The target is a SAM domain-containing protein from Venturia inaequalis, or possibly one domain of it.

Target sequence: MPKPEPTNFFTLPLELRQQILAHTFPDLLAKDLALNRHLLHINYLFYYRAVPKGALPSPEISDSPLPTSAPHIHDWATTLVQAHDSIASDLPFLLKPLVEEIESTAQKSLIVGRFLYPANCYEYIDLFIERNIITESALANLNRDKIKEIGVESLSDQIRIAWHALGRRIVKRDALALKTGSR

Starting minibinder: MKKRMSLEELARRTDELRRSGSPEAIEAFVDELSEYGFAGSDRTEVKGFVVDLLDVVKGDPEAEKRLARRAKAVMERMDDDGEFTALFDD

Computed backbone of the complex, before any changes:
Amino acid sequence: MPKPEPTNFFTLPLELRQQILAHTFPDLLAKDLALNRHLLHINYLFYYRAVPKGALPSPEISDSPLPTSAPHIHDWATTLVQAHDSIASDLPFLLKPLVEEIESTAQKSLIVGRFLYPANCYEYIDLFIERNIITESALANLNRDKIKEIGVESLSDQIRIAWHALGRRIVKRDALALKTGSR
Amino acid sequence: MKKRMSLEELARRTDELRRSGSPEAIEAFVDELSEYGFAGSDRTEVKGFVVDLLDVVKGDPEAEKRLARRAKAVMERMDDDGEFTALFDD
């Protein structure tokens, strides 16, 4: 009878090995998503200021880069490969869903962040994403009742966001009127 | 004309400082960012942002709260002082 080979991590079935490795990434993903939110906020602070109370908003922030940094994931992936070269063949499988979530979150963050930042309400960015308020149309159609339903409890912040949404609707109506000409 | 730092460069520079930043390298980065400015932020405010951002990059959730408070305080101070600009200048 042949001896059973000793069990080690690299004799595991491919799916089980990759499942074990995948459990080492969720906390790192959370750190990188949070980091990207803060980097985007600081990037706005370099280029933009708050809209004064009572003023209509300016045109949207143009051409922000996607906040897709992943240093914690990259560090761990590098550490794993340095510890064992054969892990390199597992990395594409492990990293693909992480990169997809980072990129998806970054796209949502640009839309929501460029809306909330001028209202000095960037702190609600995760709340808006969780509630799937992530399109220009959904944001522009906000009123105080909807903003309260999302979970913004501060009356001052509800007013800031609603005022910004109104300003977006006015700019959109004026642009449409210009495009269709005088009637 | 003021210099601007791209989001990619900001992310790269803060990651480098997290890994191997000396106190001198951190002070130099603070000096560089102070030239870009947050609409009148002084060097002490800029250094506070940098220190807290580095702690966020290290994964400290309390630093996230501090950084968020710093950003909101800067915006509220400008609002209170009447120092406003239109935020979506092209």

All structures and binding outcomes here are computer predictions, not measurements.

## Step 1: G40F

The binder's Gly40 sits in a loop, with no steady target contact. Swapping it for phenylalanine is expected to hurt badly, and no reliable pose emerges. The loop may need glycine's flexibility or lack room for a ring.

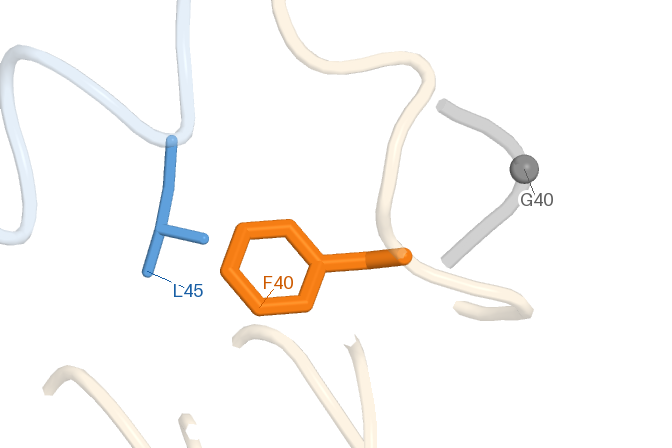
G40F overlaid on the earlier pose near Leu45, with the old side chain gray, the new one orange and target residues blue. Throughout, dashed lines are the polar contacts of just the one model drawn; only those that persist from model to model count as bonds in the text.

## Step 2: L87I

Leu87, in the binder's tail, rests against the target's Arg49. With isoleucine, predicted affinity is essentially unchanged, and the starting design remains the current lead. Ile87 meets the target's Leu56 instead, and the binder's Glu8 picks up Pro65, apparently an even trade.

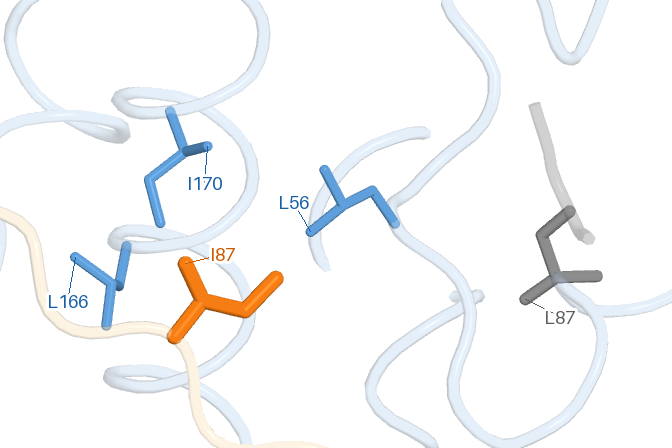
L87I with the target's Leu56, Leu166 and Ile170.

## Step 3: F88V

Neighboring Phe88 has no lasting contact with the target. Valine here is disfavored by the calculation. It makes no steady contact either, but the binder's Glu64 loses its hydrogen bond to the target's His38. The contacts do not explain this indirect effect.

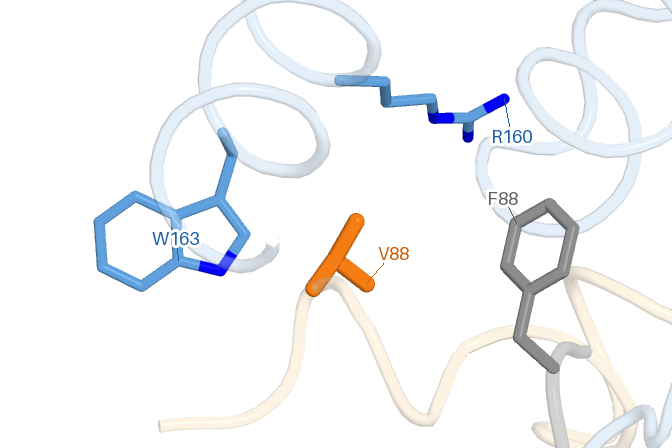
F88V with the target's Arg160 and Trp163.

## Step 4: L10V

Leu10, on the binder's first helix, nestles against the target's Leu39, Ile42 and Phe46. With valine, the modelled interface deteriorates sharply, leaving no dependable pose. The shorter side chain probably cannot fill this hydrophobic patch.

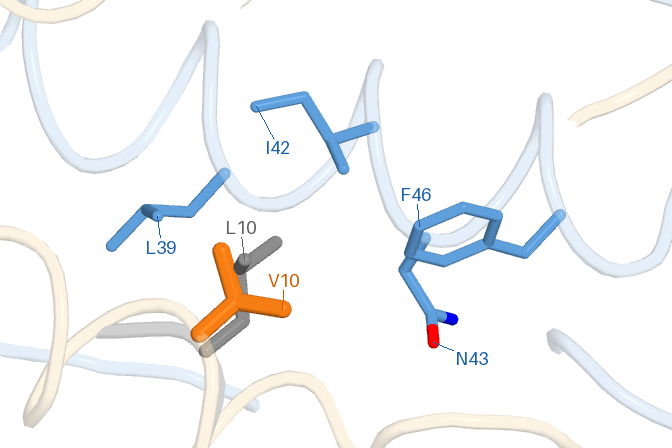
L10V with the target's Leu39, Ile42, Asn43 and Phe46.

## Step 5: E64R

Glu64, on the fourth helix, forms a salt bridge with the target's Arg37 and both packs against and hydrogen-bonds to His38. Arginine is far inferior by the score, and the model cannot place the binder with confidence. Reversing the charge likely turns attraction to Arg37 into repulsion.

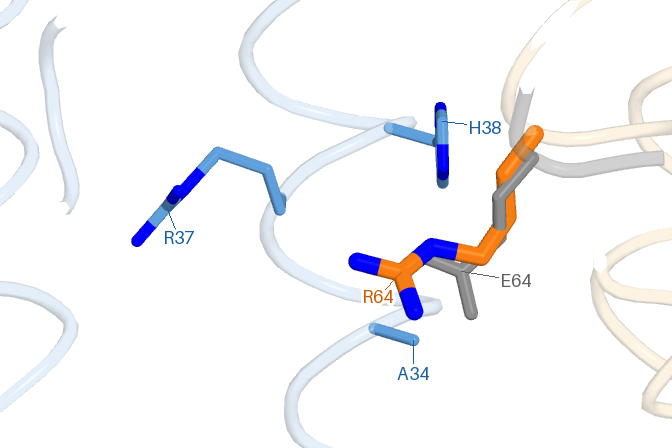
E64R with the target's Ala34, Arg37 and His38.

## Step 6: F49Y

The binder's Phe49, on the third helix, leans on the target's Leu45. Predicted affinity is much lower with tyrosine. The ring now meets Ile42, while the binder loses its hydrogen bonds from Met5 to Tyr47 and Glu64 to His38, along with Ala39's packing on Arg49. The added hydroxyl may be too bulky or polar for this greasy spot.

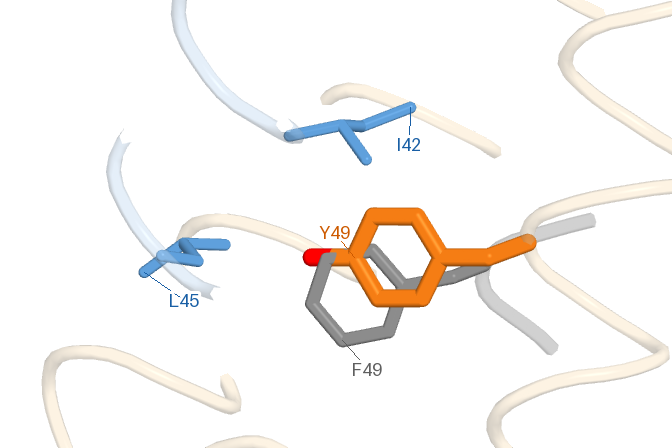
F49Y with the target's Ile42 and Leu45.

## Step 7: E76L

Glu76, on the fourth helix, only grazes the target's Asn120. Leucine is strongly disfavored by the calculation. It grazes Asn120 too, but the binder's Ala39 leaves Arg49 and Glu64 loses its hydrogen bond to His38. A large hydrophobic group may suit this polar edge poorly, though the local contacts give no clear reason.

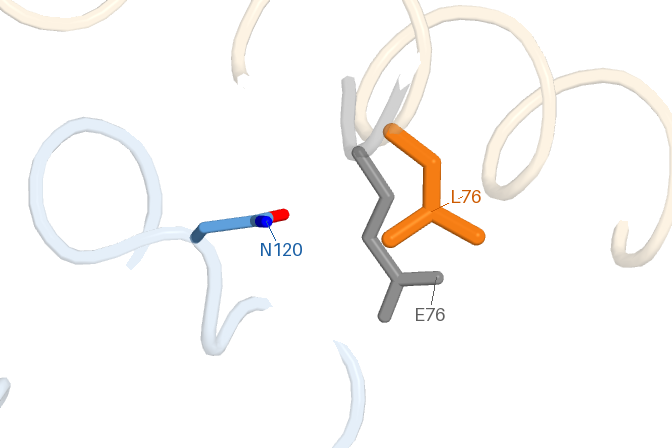
E76L with the target's Asn120.

## Step 8: V57S

Val57, on the third helix, touches the target's Leu35 and makes a backbone hydrogen bond to His72. Serine is expected to help, and this variant becomes the current lead. Ser57 keeps both interactions. Elsewhere, the binder's Phe84 gains Ala50 and Leu10 loses Ile42. A small polar residue may sit more comfortably beside the histidine, but the contacts leave the cause open.

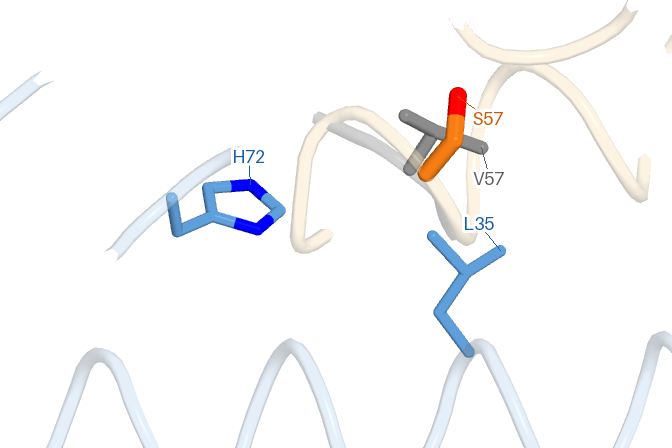
V57S with the target's Leu35 and His72.

## Step 9: A71D

In the current lead, which carries V57S, the fourth helix's Ala71 brushes the target's His41 and Leu45. With aspartate, the modelled interface deteriorates severely.

The pose shifts, and Asp71 only skims His38 and His41. The binder's Leu10 gains Ile42 and Asn43, but Leu7 leaves Leu66, and Glu64 loses its salt bridge to Arg37 and hydrogen bond to His38. A larger, charged group probably crowds this helix against the target.

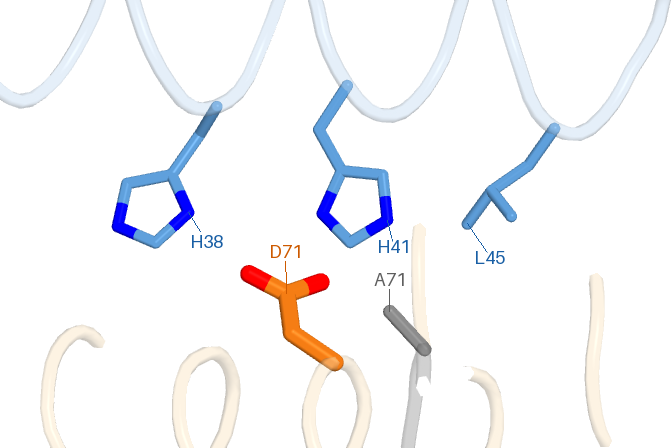
A71D with the target's His38, His41 and Leu45.

## Step 10: F38L

The binder's loop residue Phe38 lies against the target's Leu45 and Phe46. Leucine is about level by the score and is not kept. It reaches the same partners, suggesting that this site needs hydrophobic bulk but not necessarily a ring.

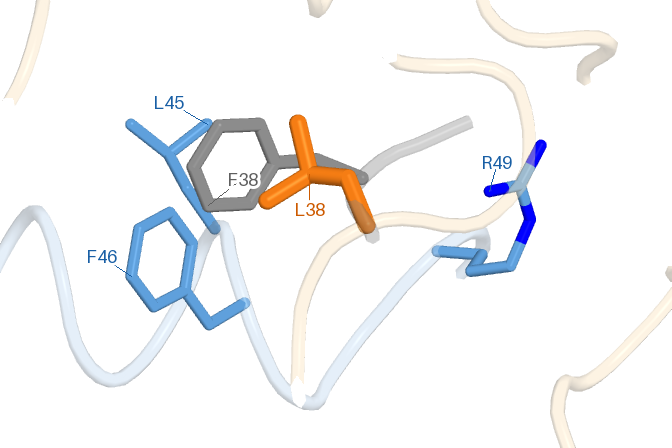
F38L with the target's Leu45, Phe46 and Arg49.

## Step 11: F49G

In the current lead, Phe49 contacts the target's Ile42 and Leu45. Glycine is expected to hurt greatly, and no convincing pose is found. Removing the side chain likely leaves a cavity and loosens the helix. Together with the tyrosine result, this suggests a need for a nonpolar group that fits the space.

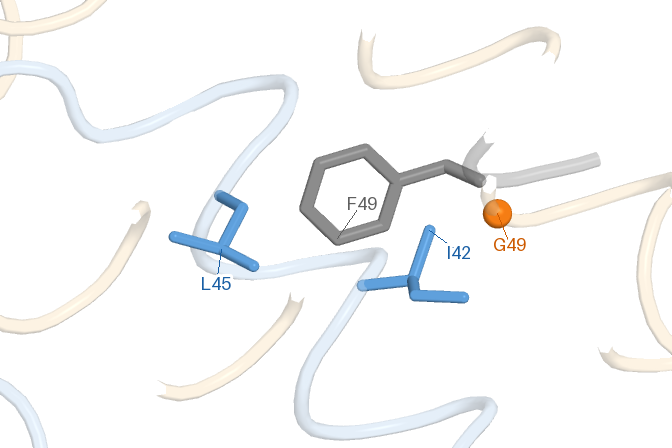
F49G overlaid on the earlier pose, with the target's Ile42 and Leu45.

## Step 12: A71N

Asparagine replaces Ala71, which lightly touches the target's His41 and Leu45. Predicted affinity is lower, though the drop is smaller than with aspartate.

Asn71 packs against and hydrogen-bonds to His41, while the binder's Leu10 gains Ile42 and Asn43, and Phe38 gains Arg49. However, Glu64 again loses its polar links to Arg37 and His38, and Met5 its hydrogen bond to Tyr47. Both swaps at 71 disturb Glu64, so size may be the shared problem, with charge adding to it.

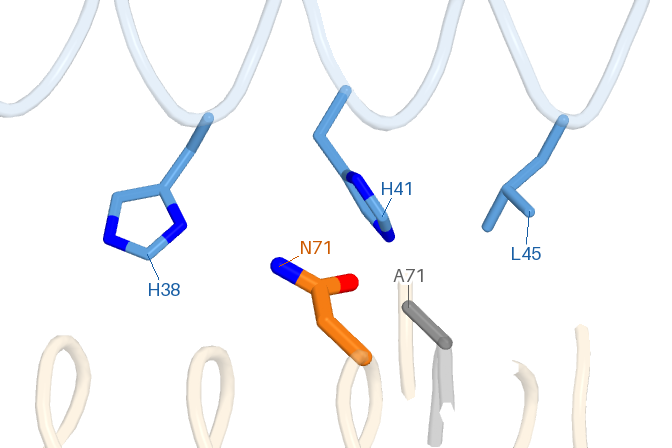
A71N with the target's His38, His41 and Leu45.

## Step 13: F49L

Leucine takes the place of Phe49 against the target's Ile42 and Leu45. The modelled interface improves, making V57S + F49L the current lead.

Leu49 keeps only Ile42, but the binder's Leu10 regains Ile42, Leu53 reaches His38, and Lys72 adds a backbone hydrogen bond to Asn120. Leucine plausibly supplies the packing that glycine lacks, while letting its neighbors settle closer than either ring does.

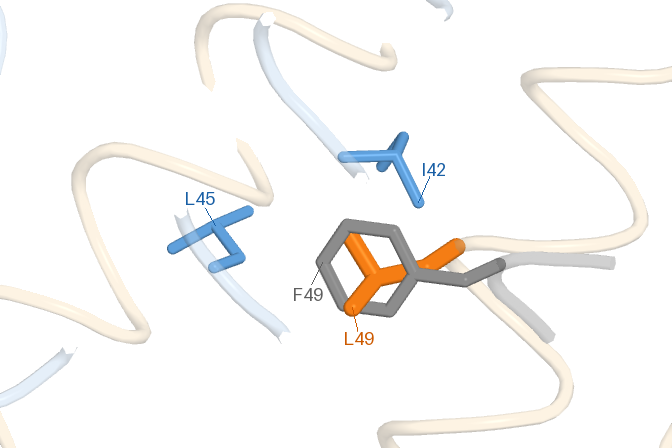
F49L with the target's Ile42 and Leu45.

## Step 14: R18E

Arg18, on the first helix, forms a salt bridge with the target's Asp75. Glutamate is heavily disfavored by the calculation and yields no trustworthy pose. The likely cause is the loss of that bridge, compounded by acid facing acid.

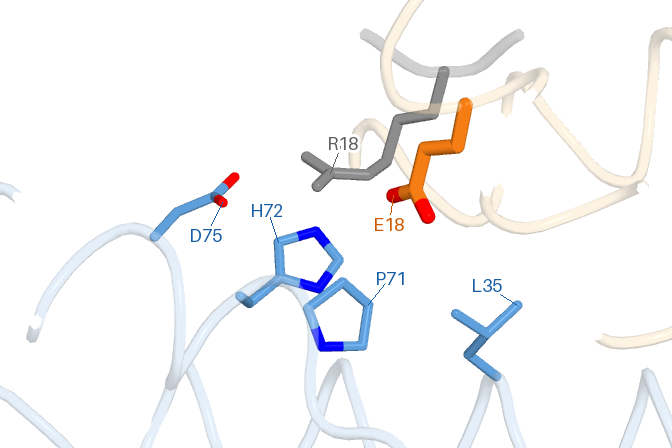
R18E overlaid on the earlier pose, with the target's Leu35, Pro71, His72 and Asp75.

## Step 15: E76A

Glu76 now makes glancing contact with the target's Asn120 and Arg160. Alanine leaves predicted affinity about the same, so the current lead stands. Ala76 still brushes Asn120, the pose shifts, and the binder's Leu53 loses Ile42. The charge appears dispensable, so leucine's earlier cost may reflect its greasy bulk, although it was tried on a different design.

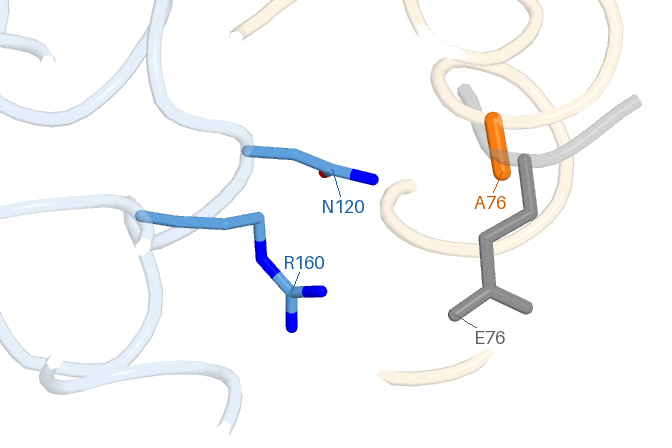
E76A with the target's Asn120 and Arg160.

## Step 16: E83W

Glu83, in the binder's tail, packs against the target's Arg49 and forms a salt bridge with it. Tryptophan is inferior by the score. It lies against the target's Pro52 and Lys53 in a shifted pose, and the binder's Met5 loses its hydrogen bond to Tyr47. The new packing apparently cannot repay the lost polar interactions.

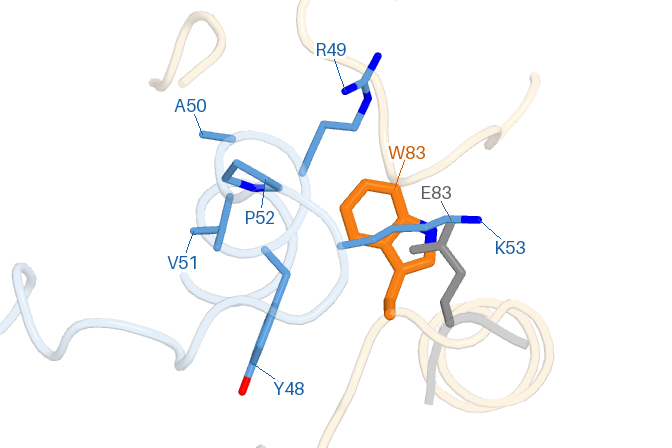
E83W with the target's loop around Arg49, Pro52 and Lys53.

## Step 17: R18M

Methionine replaces Arg18, a salt-bridge partner of the target's Asp75. Predicted affinity is far lower.

Met18 settles on the target's Leu35 and Leu39, and the pose moves. The binder's Arg4 gains a hydrogen bond to Tyr47's backbone and packing on Val51, but Met5 loses its own bond to Tyr47, and Leu7 trades Leu39 and Leu40 for Tyr44. Since neutral and acidic replacements both fare badly, the positive charge probably helps hold the first helix in place.

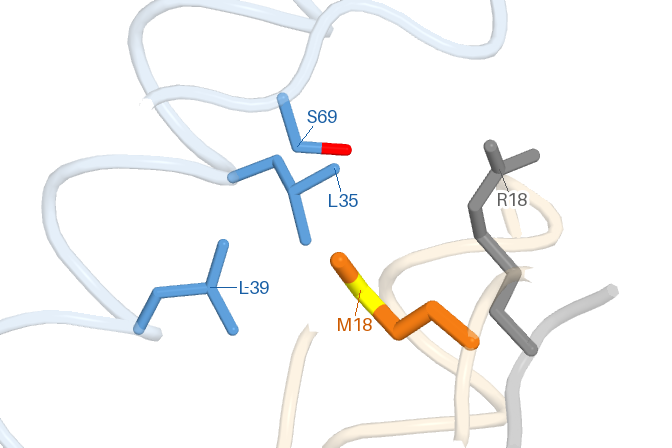
R18M with the target's Leu35, Leu39 and Ser69.

## What this target wants

The best design overall carries V57S + F49L. It is far superior to the start by the score, and its interface is predicted with confidence.

Final sequence: MKKRMSLEELARRTDELRRSGSPEAIEAFVDELSEYGFAGSDRTEVKGLVVDLLDVSKGDPEAEKRLARRAKAVMERMDDDGEFTALFDD

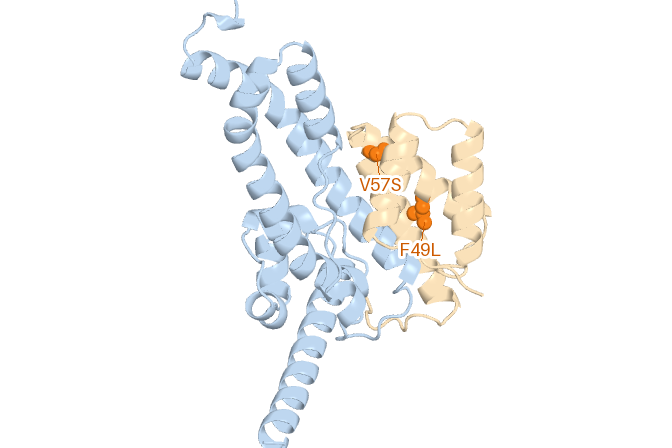
The final complex, with the target pale blue, the binder pale orange and the changed side chains as orange spheres.

The predictions favor hydrophobic cover for the target's helical face from Leu35 to Phe46, supplied by the binder's Leu7, Leu10, Leu33, Phe38, Leu49, Leu53, Val56, Leu67 and Met75. Fit matters: position 10 prefers leucine to valine, 38 accepts phenylalanine or leucine, and 49 does best with leucine. Small residues are favored nearby, with glycine at 40, serine at 57 and alanine at 71.

Around that core, the predictions favor complementary charges. The binder needs a positive residue at 18 for the target's Asp75, and acids at 64 for Arg37 and at 83 for Arg49. Its Arg19 also pairs with Asp75, and Lys72 with Glu123 and Asp157, though neither was varied.

The calculations argue against removing or reversing the tested salt bridges, putting tyrosine or glycine at 49, enlarging 40 or 71, and using leucine at 76 or valine at 88. A new local contact is not enough for a predicted gain, especially when the binder loses its hydrogen bond from Glu64 to His38 or from Met5 to Tyr47.